Scientist: The target, a glyoxalase/bleomycin resistance/extradiol dioxygenase family protein from Calditrichota, has this sequence: MMVLIDEVLETCLYVNDIDVAEEFYSRLLNAAAYSRQGERHVFFRVGKTMLLLFNPDETGKPGSVPAHGARGPGHVAFTVSHARIDFWHARLRELDIEIEQEHDWPSGGKSIYFRDPFNNSLELATKDTWP

The starting design is an 87-residue minibinder: NPPMSIVAQINATIGYLLLDISSRAPEYQAALDRVEEELERVGPDAPEESLAAVRRFLEEEGYVLSAEERALLDRIERLVAEHRRQQ

Where do they meet?

Colleague: The binder's first helix lies against a target helix bearing Asp86, Phe87, Ala90, Arg91 and Glu94. Its second helix meets the target loop from Ser81 to Arg84. All structures and binding outcomes here are computed predictions, not laboratory measurements. Each trial is compared with the reference, the best design so far.

Scientist: The binder's Ala12 rests against the target's Asp86. What does A12Y do?

Colleague: Predicted affinity is much lower, and the binder has no reliable placement. Probably an aromatic ring cannot fit where a methyl group sat.

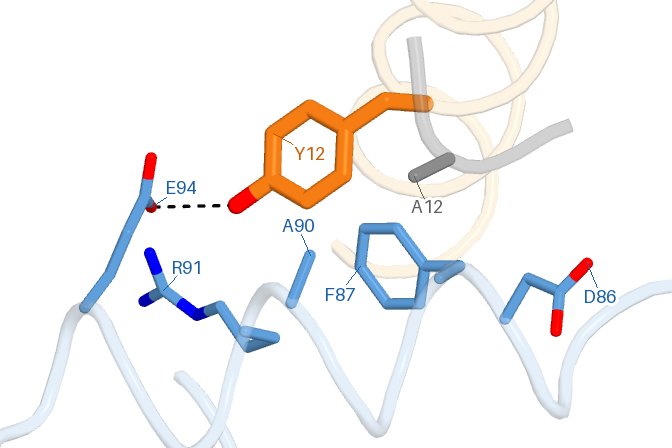
A12Y near the target's Asp86, Phe87, Ala90, Arg91 and Glu94, with the old side chain gray, the new one orange and target residues blue. Each close-up shows one of several predicted models, with close polar atoms joined by dashes; the text counts only contacts that most of the models share.

Scientist: And M4Q with V7Y? The binder's Met4 grazes the target's Asp86, Ala90 and Arg93, and Val7 grazes Asp86.

Colleague: The pair is predicted to destabilize the complex severely, leaving its arrangement uncertain. Added polarity at 4 or bulk at 7 could be responsible, but their effects can't be separated.

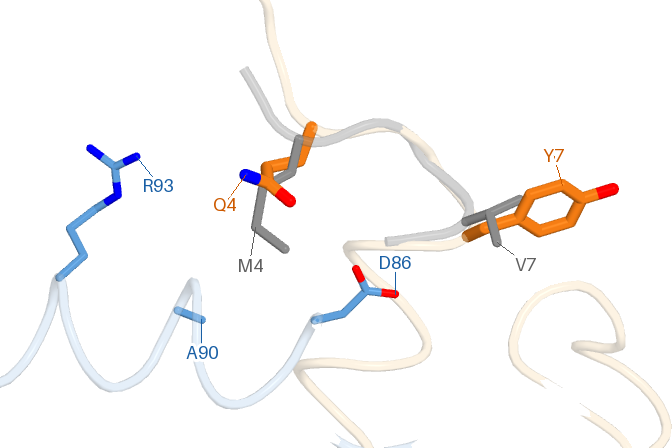
M4Q and V7Y with the target's Asp86, Ala90 and Arg93.

Scientist: What about L19M, where the binder's leucine leans on the target's Phe87?

Colleague: Predicted affinity is higher, so this becomes the reference. Met19 keeps Phe87 and also reaches the target's Asn30 and Arg91. The binder's Ser23 gains a hydrogen bond to Asn30, while Gly15 loses its backbone bond to the target's Arg84. A longer, flexible nonpolar chain seems to cover this patch better.

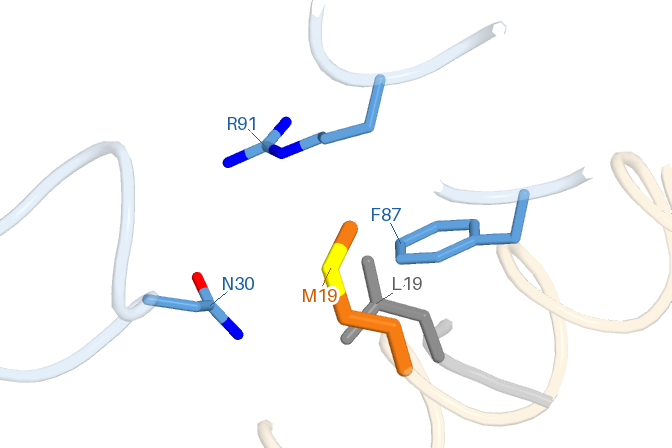
L19M with the target's Asn30, Phe87 and Arg91.

Scientist: The binder's Ala12 now only brushes the target's Asp86, Phe87 and Ala90. How does A12Q fare?

Colleague: It is predicted to destabilize the complex greatly, and no dependable binding position emerges. Glutamine is slimmer than tyrosine but probably still too long for the gap between the helices.

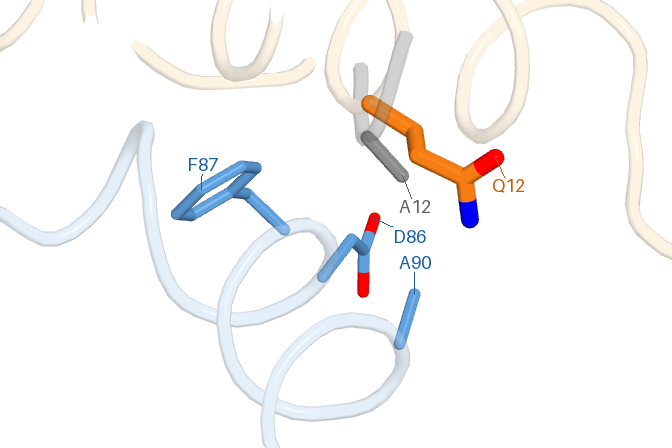
A12Q beside the target's Asp86, Phe87 and Ala90.

Scientist: Take N11H with Y16V. The binder's Asn11 touches and hydrogen-bonds to the target's Asp86. Tyr16 lies against the target's Phe87, Arg91 and Glu94, bonding to Glu94 and the Arg91 backbone.

Colleague: Predicted affinity is far lower, with no trustworthy placement. Valine has neither tyrosine's ring nor its hydroxyl, and histidine may not reproduce asparagine's bonding geometry. Either change could account for it.

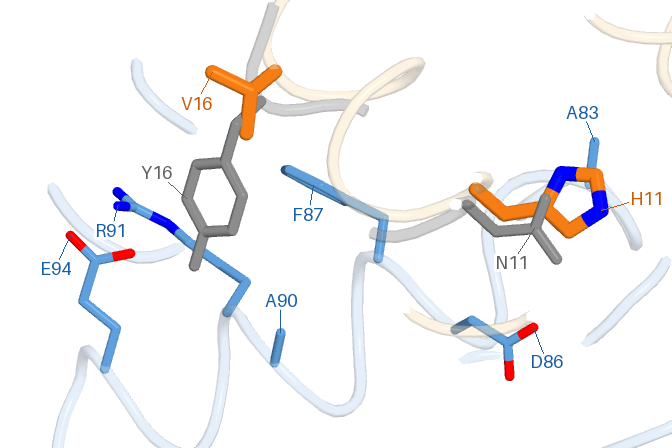
N11H and Y16V with the target's Ala83, Asp86, Phe87, Ala90, Arg91 and Glu94.

Scientist: The binder's Ala8 also sits against the target's Asp86. What happens with A8R?

Colleague: Predicted affinity is lower. Arg8 touches the target's Asp86 and His89 and forms salt bridges with Asp86 and Glu102, and the binder's Gly15 regains its bond to Arg84. However, Met19 and Ser23 both lose the target's Asn30. The new charge pairs may shift the helix at the expense of contacts farther along.

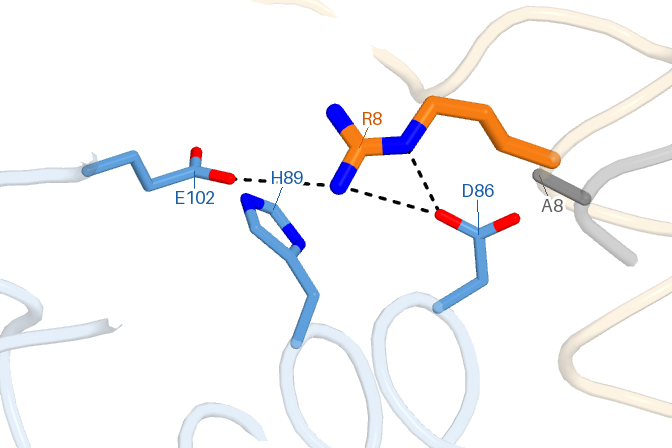
A8R with the target's Asp86, His89 and Glu102.

Scientist: And A8N, replacing that same alanine against Asp86?

Colleague: That is predicted to destabilize the complex strongly. Asn8 still touches Asp86, and the binder's Tyr16 adds contact with the target's Ala90, so the contacts don't explain the loss.

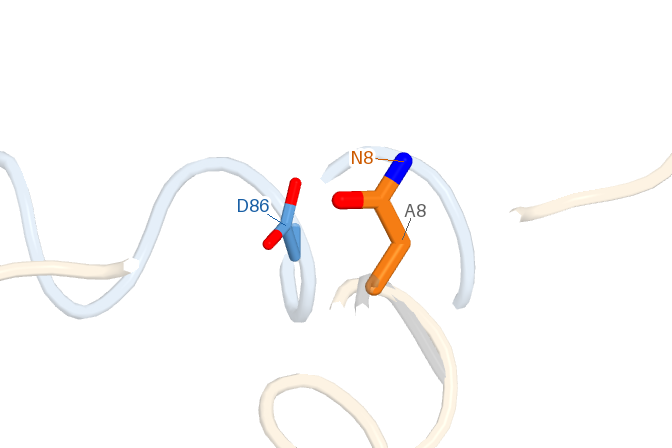
A8N beside the target's Asp86.

Scientist: On the binder's second helix, Leu39 hardly reaches the target's Ala83 and Arg84. What does L39Q do?

Colleague: It is predicted to stabilize the complex and joins Met19 in the reference. Gln39 hydrogen-bonds to Arg84. The binder's Glu36 gives up its packing and salt bridge with Arg84 and settles against the target's Ser81. An amide likely suits the arginine's charged end better than leucine does.

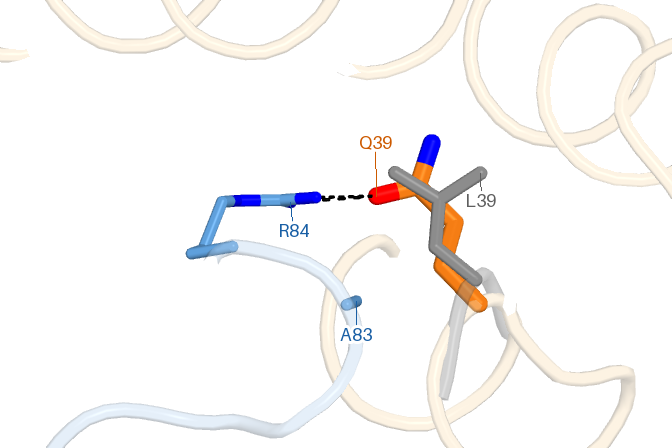
L39Q with the target's Ala83 and Arg84.

Scientist: Suppose N1H comes with Q39L. The binder's Asn1 has no lasting target contact, and Gln39 holds that bond to Arg84.

Colleague: Predicted affinity is much lower. His1 merely skims the target's Arg93, and Leu39 skims Ala83 and Arg84. The binder's Glu36 recovers its salt bridge but stops packing against Ser81. Losing the glutamine bond fits the previous trial, though His1 may contribute too.

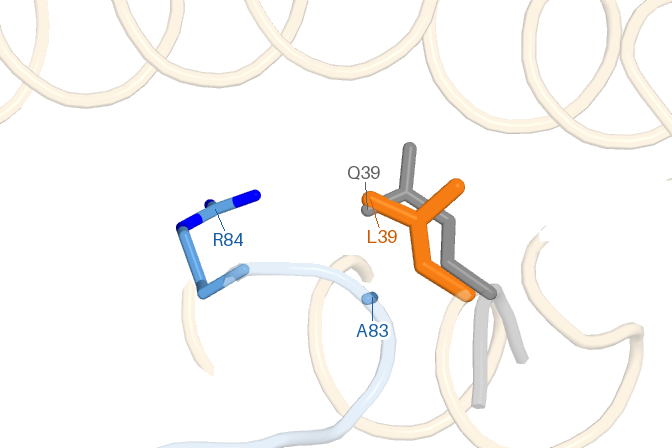
Q39L with the target's Ala83 and Arg84.

Scientist: What of Y16R with M19N? The binder's Tyr16 spans the target's Phe87, Arg91 and Glu94, and Met19 spans Asn30, Phe87 and Arg91.

Colleague: Together they are predicted to destabilize the complex substantially. Arg16 forms a salt bridge with Glu94, and the binder's Ala12 settles against Asp86. Both new residues keep Phe87, but neither holds Arg91, and Asn19 misses Asn30. The charge pair apparently can't replace the lost packing, though neither mutation can be blamed alone.

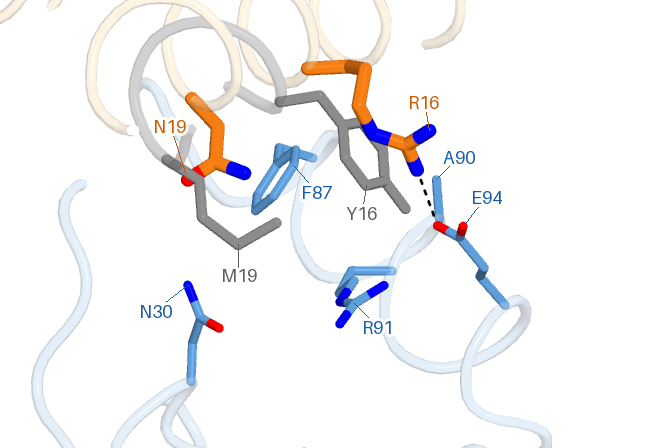
Y16R and M19N with the target's Asn30, Phe87, Ala90, Arg91 and Glu94.

Scientist: Then Y16W by itself, replacing the tyrosine that bonds to the target's Glu94 and Arg91 backbone?

Colleague: Predicted affinity is far lower. Trp16 still lies against Phe87, Arg91 and Glu94 but makes neither hydrogen bond, and the binder's Met19 loses Asn30. This suggests that aromatic surface is not enough and the hydroxyl matters, although extra bulk may also hurt.

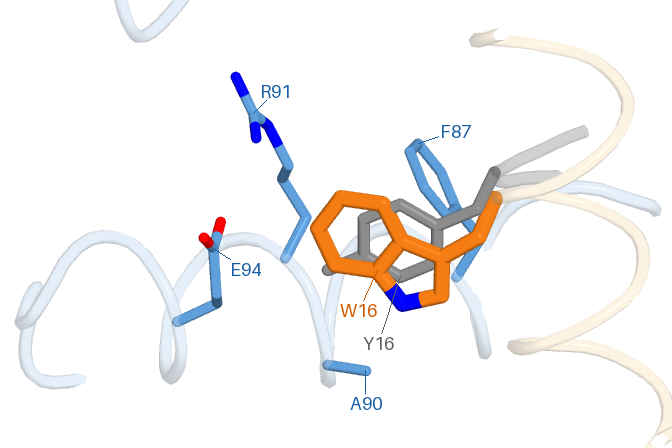
Y16W with the target's Phe87, Ala90, Arg91 and Glu94.

Scientist: How about N11V, at the binder asparagine that hydrogen-bonds to the target's Asp86?

Colleague: The mutation is predicted to destabilize the complex greatly, and the binder's position becomes uncertain. Valine's side chain cannot donate a hydrogen bond, so it probably leaves the carboxylate covered without its partner.

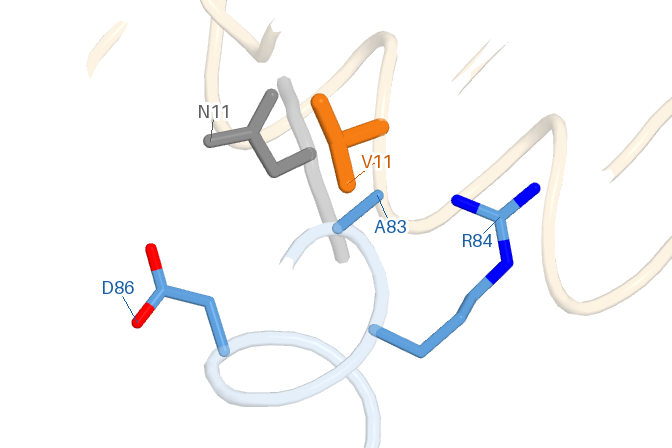
N11V with the target's Ala83, Arg84 and Asp86.

Scientist: The binder's Gly15 makes only glancing contact with the target's Phe87. What does G15I do?

Colleague: Predicted affinity is much lower, again without a credible arrangement. Glycine probably lets the helix approach closely, and a branched side chain would wedge the surfaces apart.

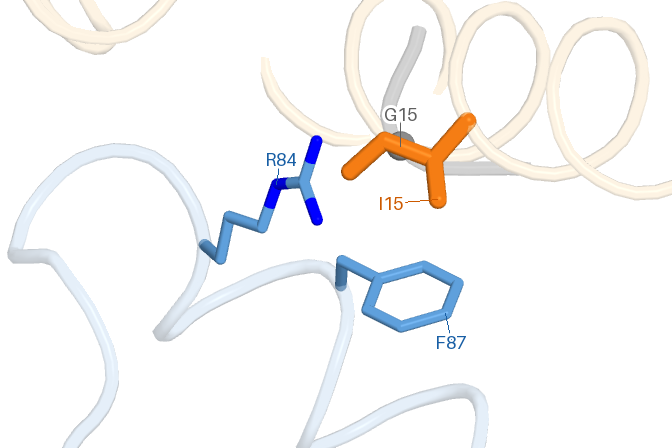
G15I with the target's Arg84 and Phe87.

Scientist: And A12V, where the binder's alanine lightly touches the target's Asp86, Phe87 and Ala90?

Colleague: Predicted affinity is essentially unchanged, so the reference keeps alanine. Val12 fits against Asp86 and Ala90, and the binder's Glu36 regains its salt bridge to Arg84, but Tyr16 loses its bond to the Arg91 backbone. These changes may cancel. There seems to be room for a compact side chain, though not for glutamine or tyrosine.

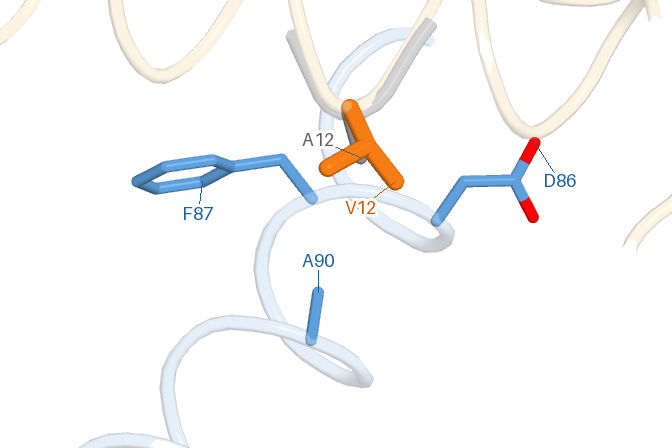
A12V with the target's Asp86, Phe87 and Ala90.

Scientist: The binder's Ala8 still rests on the target's Asp86. What does A8N do now that Gln39 is present?

Colleague: Once more, predicted affinity is far lower. Asn8 keeps the Asp86 contact and nothing else changes, so the cause is unclear. Asparagine favors helices less than alanine does, which might contribute.

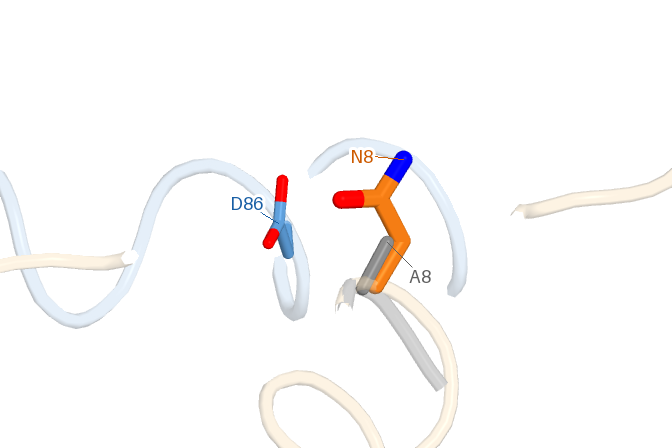
A8N next to the target's Asp86.

Scientist: Consider Y16F with Q39L. The binder's Tyr16 bonds to the target's Glu94 and Arg91 backbone, and Gln39 to Arg84.

Colleague: A large drop in the complex's stability is predicted. Phe16 contacts Phe87, Ala90, Arg91 and Glu94 without hydrogen bonds, and Leu39 only grazes Ala83. The binder's Met19 loses Asn30, and Glu36 and Glu40 stop packing against Ser81, although Glu36 regains its salt bridge. The missing hydrogen bonds are a likely cause, but each mutation's share is unknown.

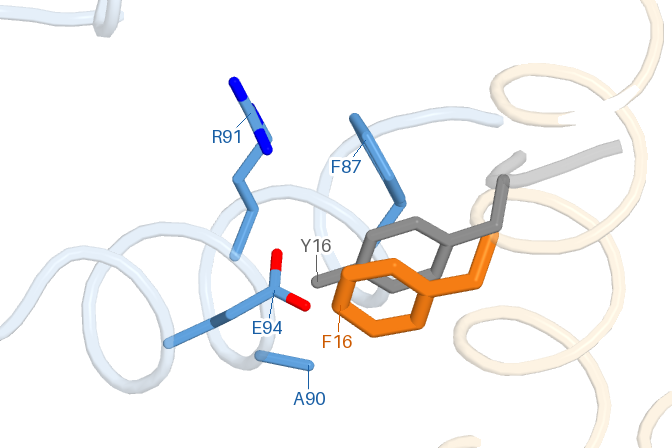
Y16F with the target's Phe87, Ala90, Arg91 and Glu94.

Scientist: What about L18D with E40D? The binder's Leu18 brushes the target's Arg84. Glu40 lies against the target's Ser81 and His82 and bonds to the backbone of His82 and Ala83.

Colleague: Predicted affinity is higher, and both enter the reference. Asp18 lies against Arg84 and forms a salt bridge with it, and the binder's Glu36 packs there again. The shorter Asp40 keeps the backbone bonds while giving up its packing. The new charge pair is a plausible reason, but neither mutation is tested alone.

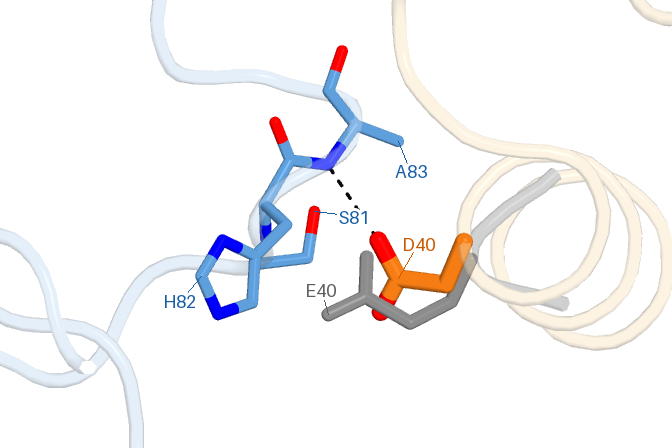
E40D with the target's Ser81, His82 and Ala83.

Scientist: Which design comes out best overall?

Colleague: The one carrying L18D, L19M, L39Q and E40D, with a confidently modelled interface and much higher predicted affinity than the start. Its sequence is: NPPMSIVAQINATIGYLDMDISSRAPEYQAALDRVEEEQDRVGPDAPEESLAAVRRFLEEEGYVLSAEERALLDRIERLVAEHRRQQ

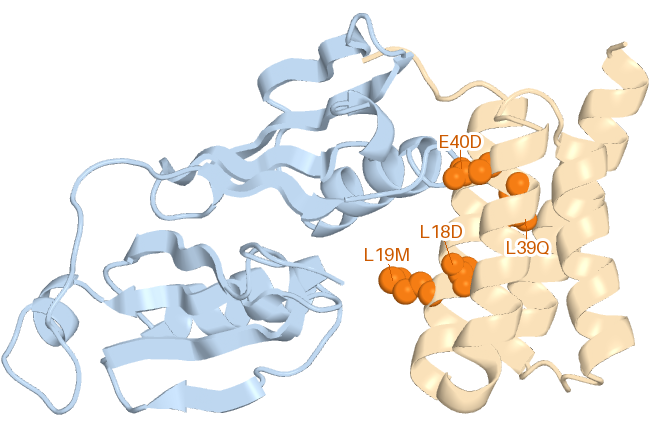
The whole final complex, with the target pale blue, the binder pale orange and side chains that differ from the start as orange spheres.

Scientist: So what does this target want from a binder?

Colleague: On the binder's first helix, the predictions favor Asn11 bonding to the target's Asp86, and Tyr16 offering both a ring and a hydroxyl to the patch of Phe87, Arg91 and Glu94. Flexible, nonpolar Met19 extends that coverage to the target's Asn30, where the binder's Ser23 adds a hydrogen bond.

At the target's loop, they favor polar and acidic partners: the binder's Gln39 and probably Asp18 for Arg84, Glu36 for Ser81, and a carboxylate at 40 for the backbone of His82 and Ala83.

They also favor small residues where the helices meet: alanine at binder position 8, alanine or valine at 12, and glycine at 15. The things to avoid are crowding those positions, removing the hydrogen-bonding groups at 11, 16 and 39, and adding salt bridges at the cost of existing packing.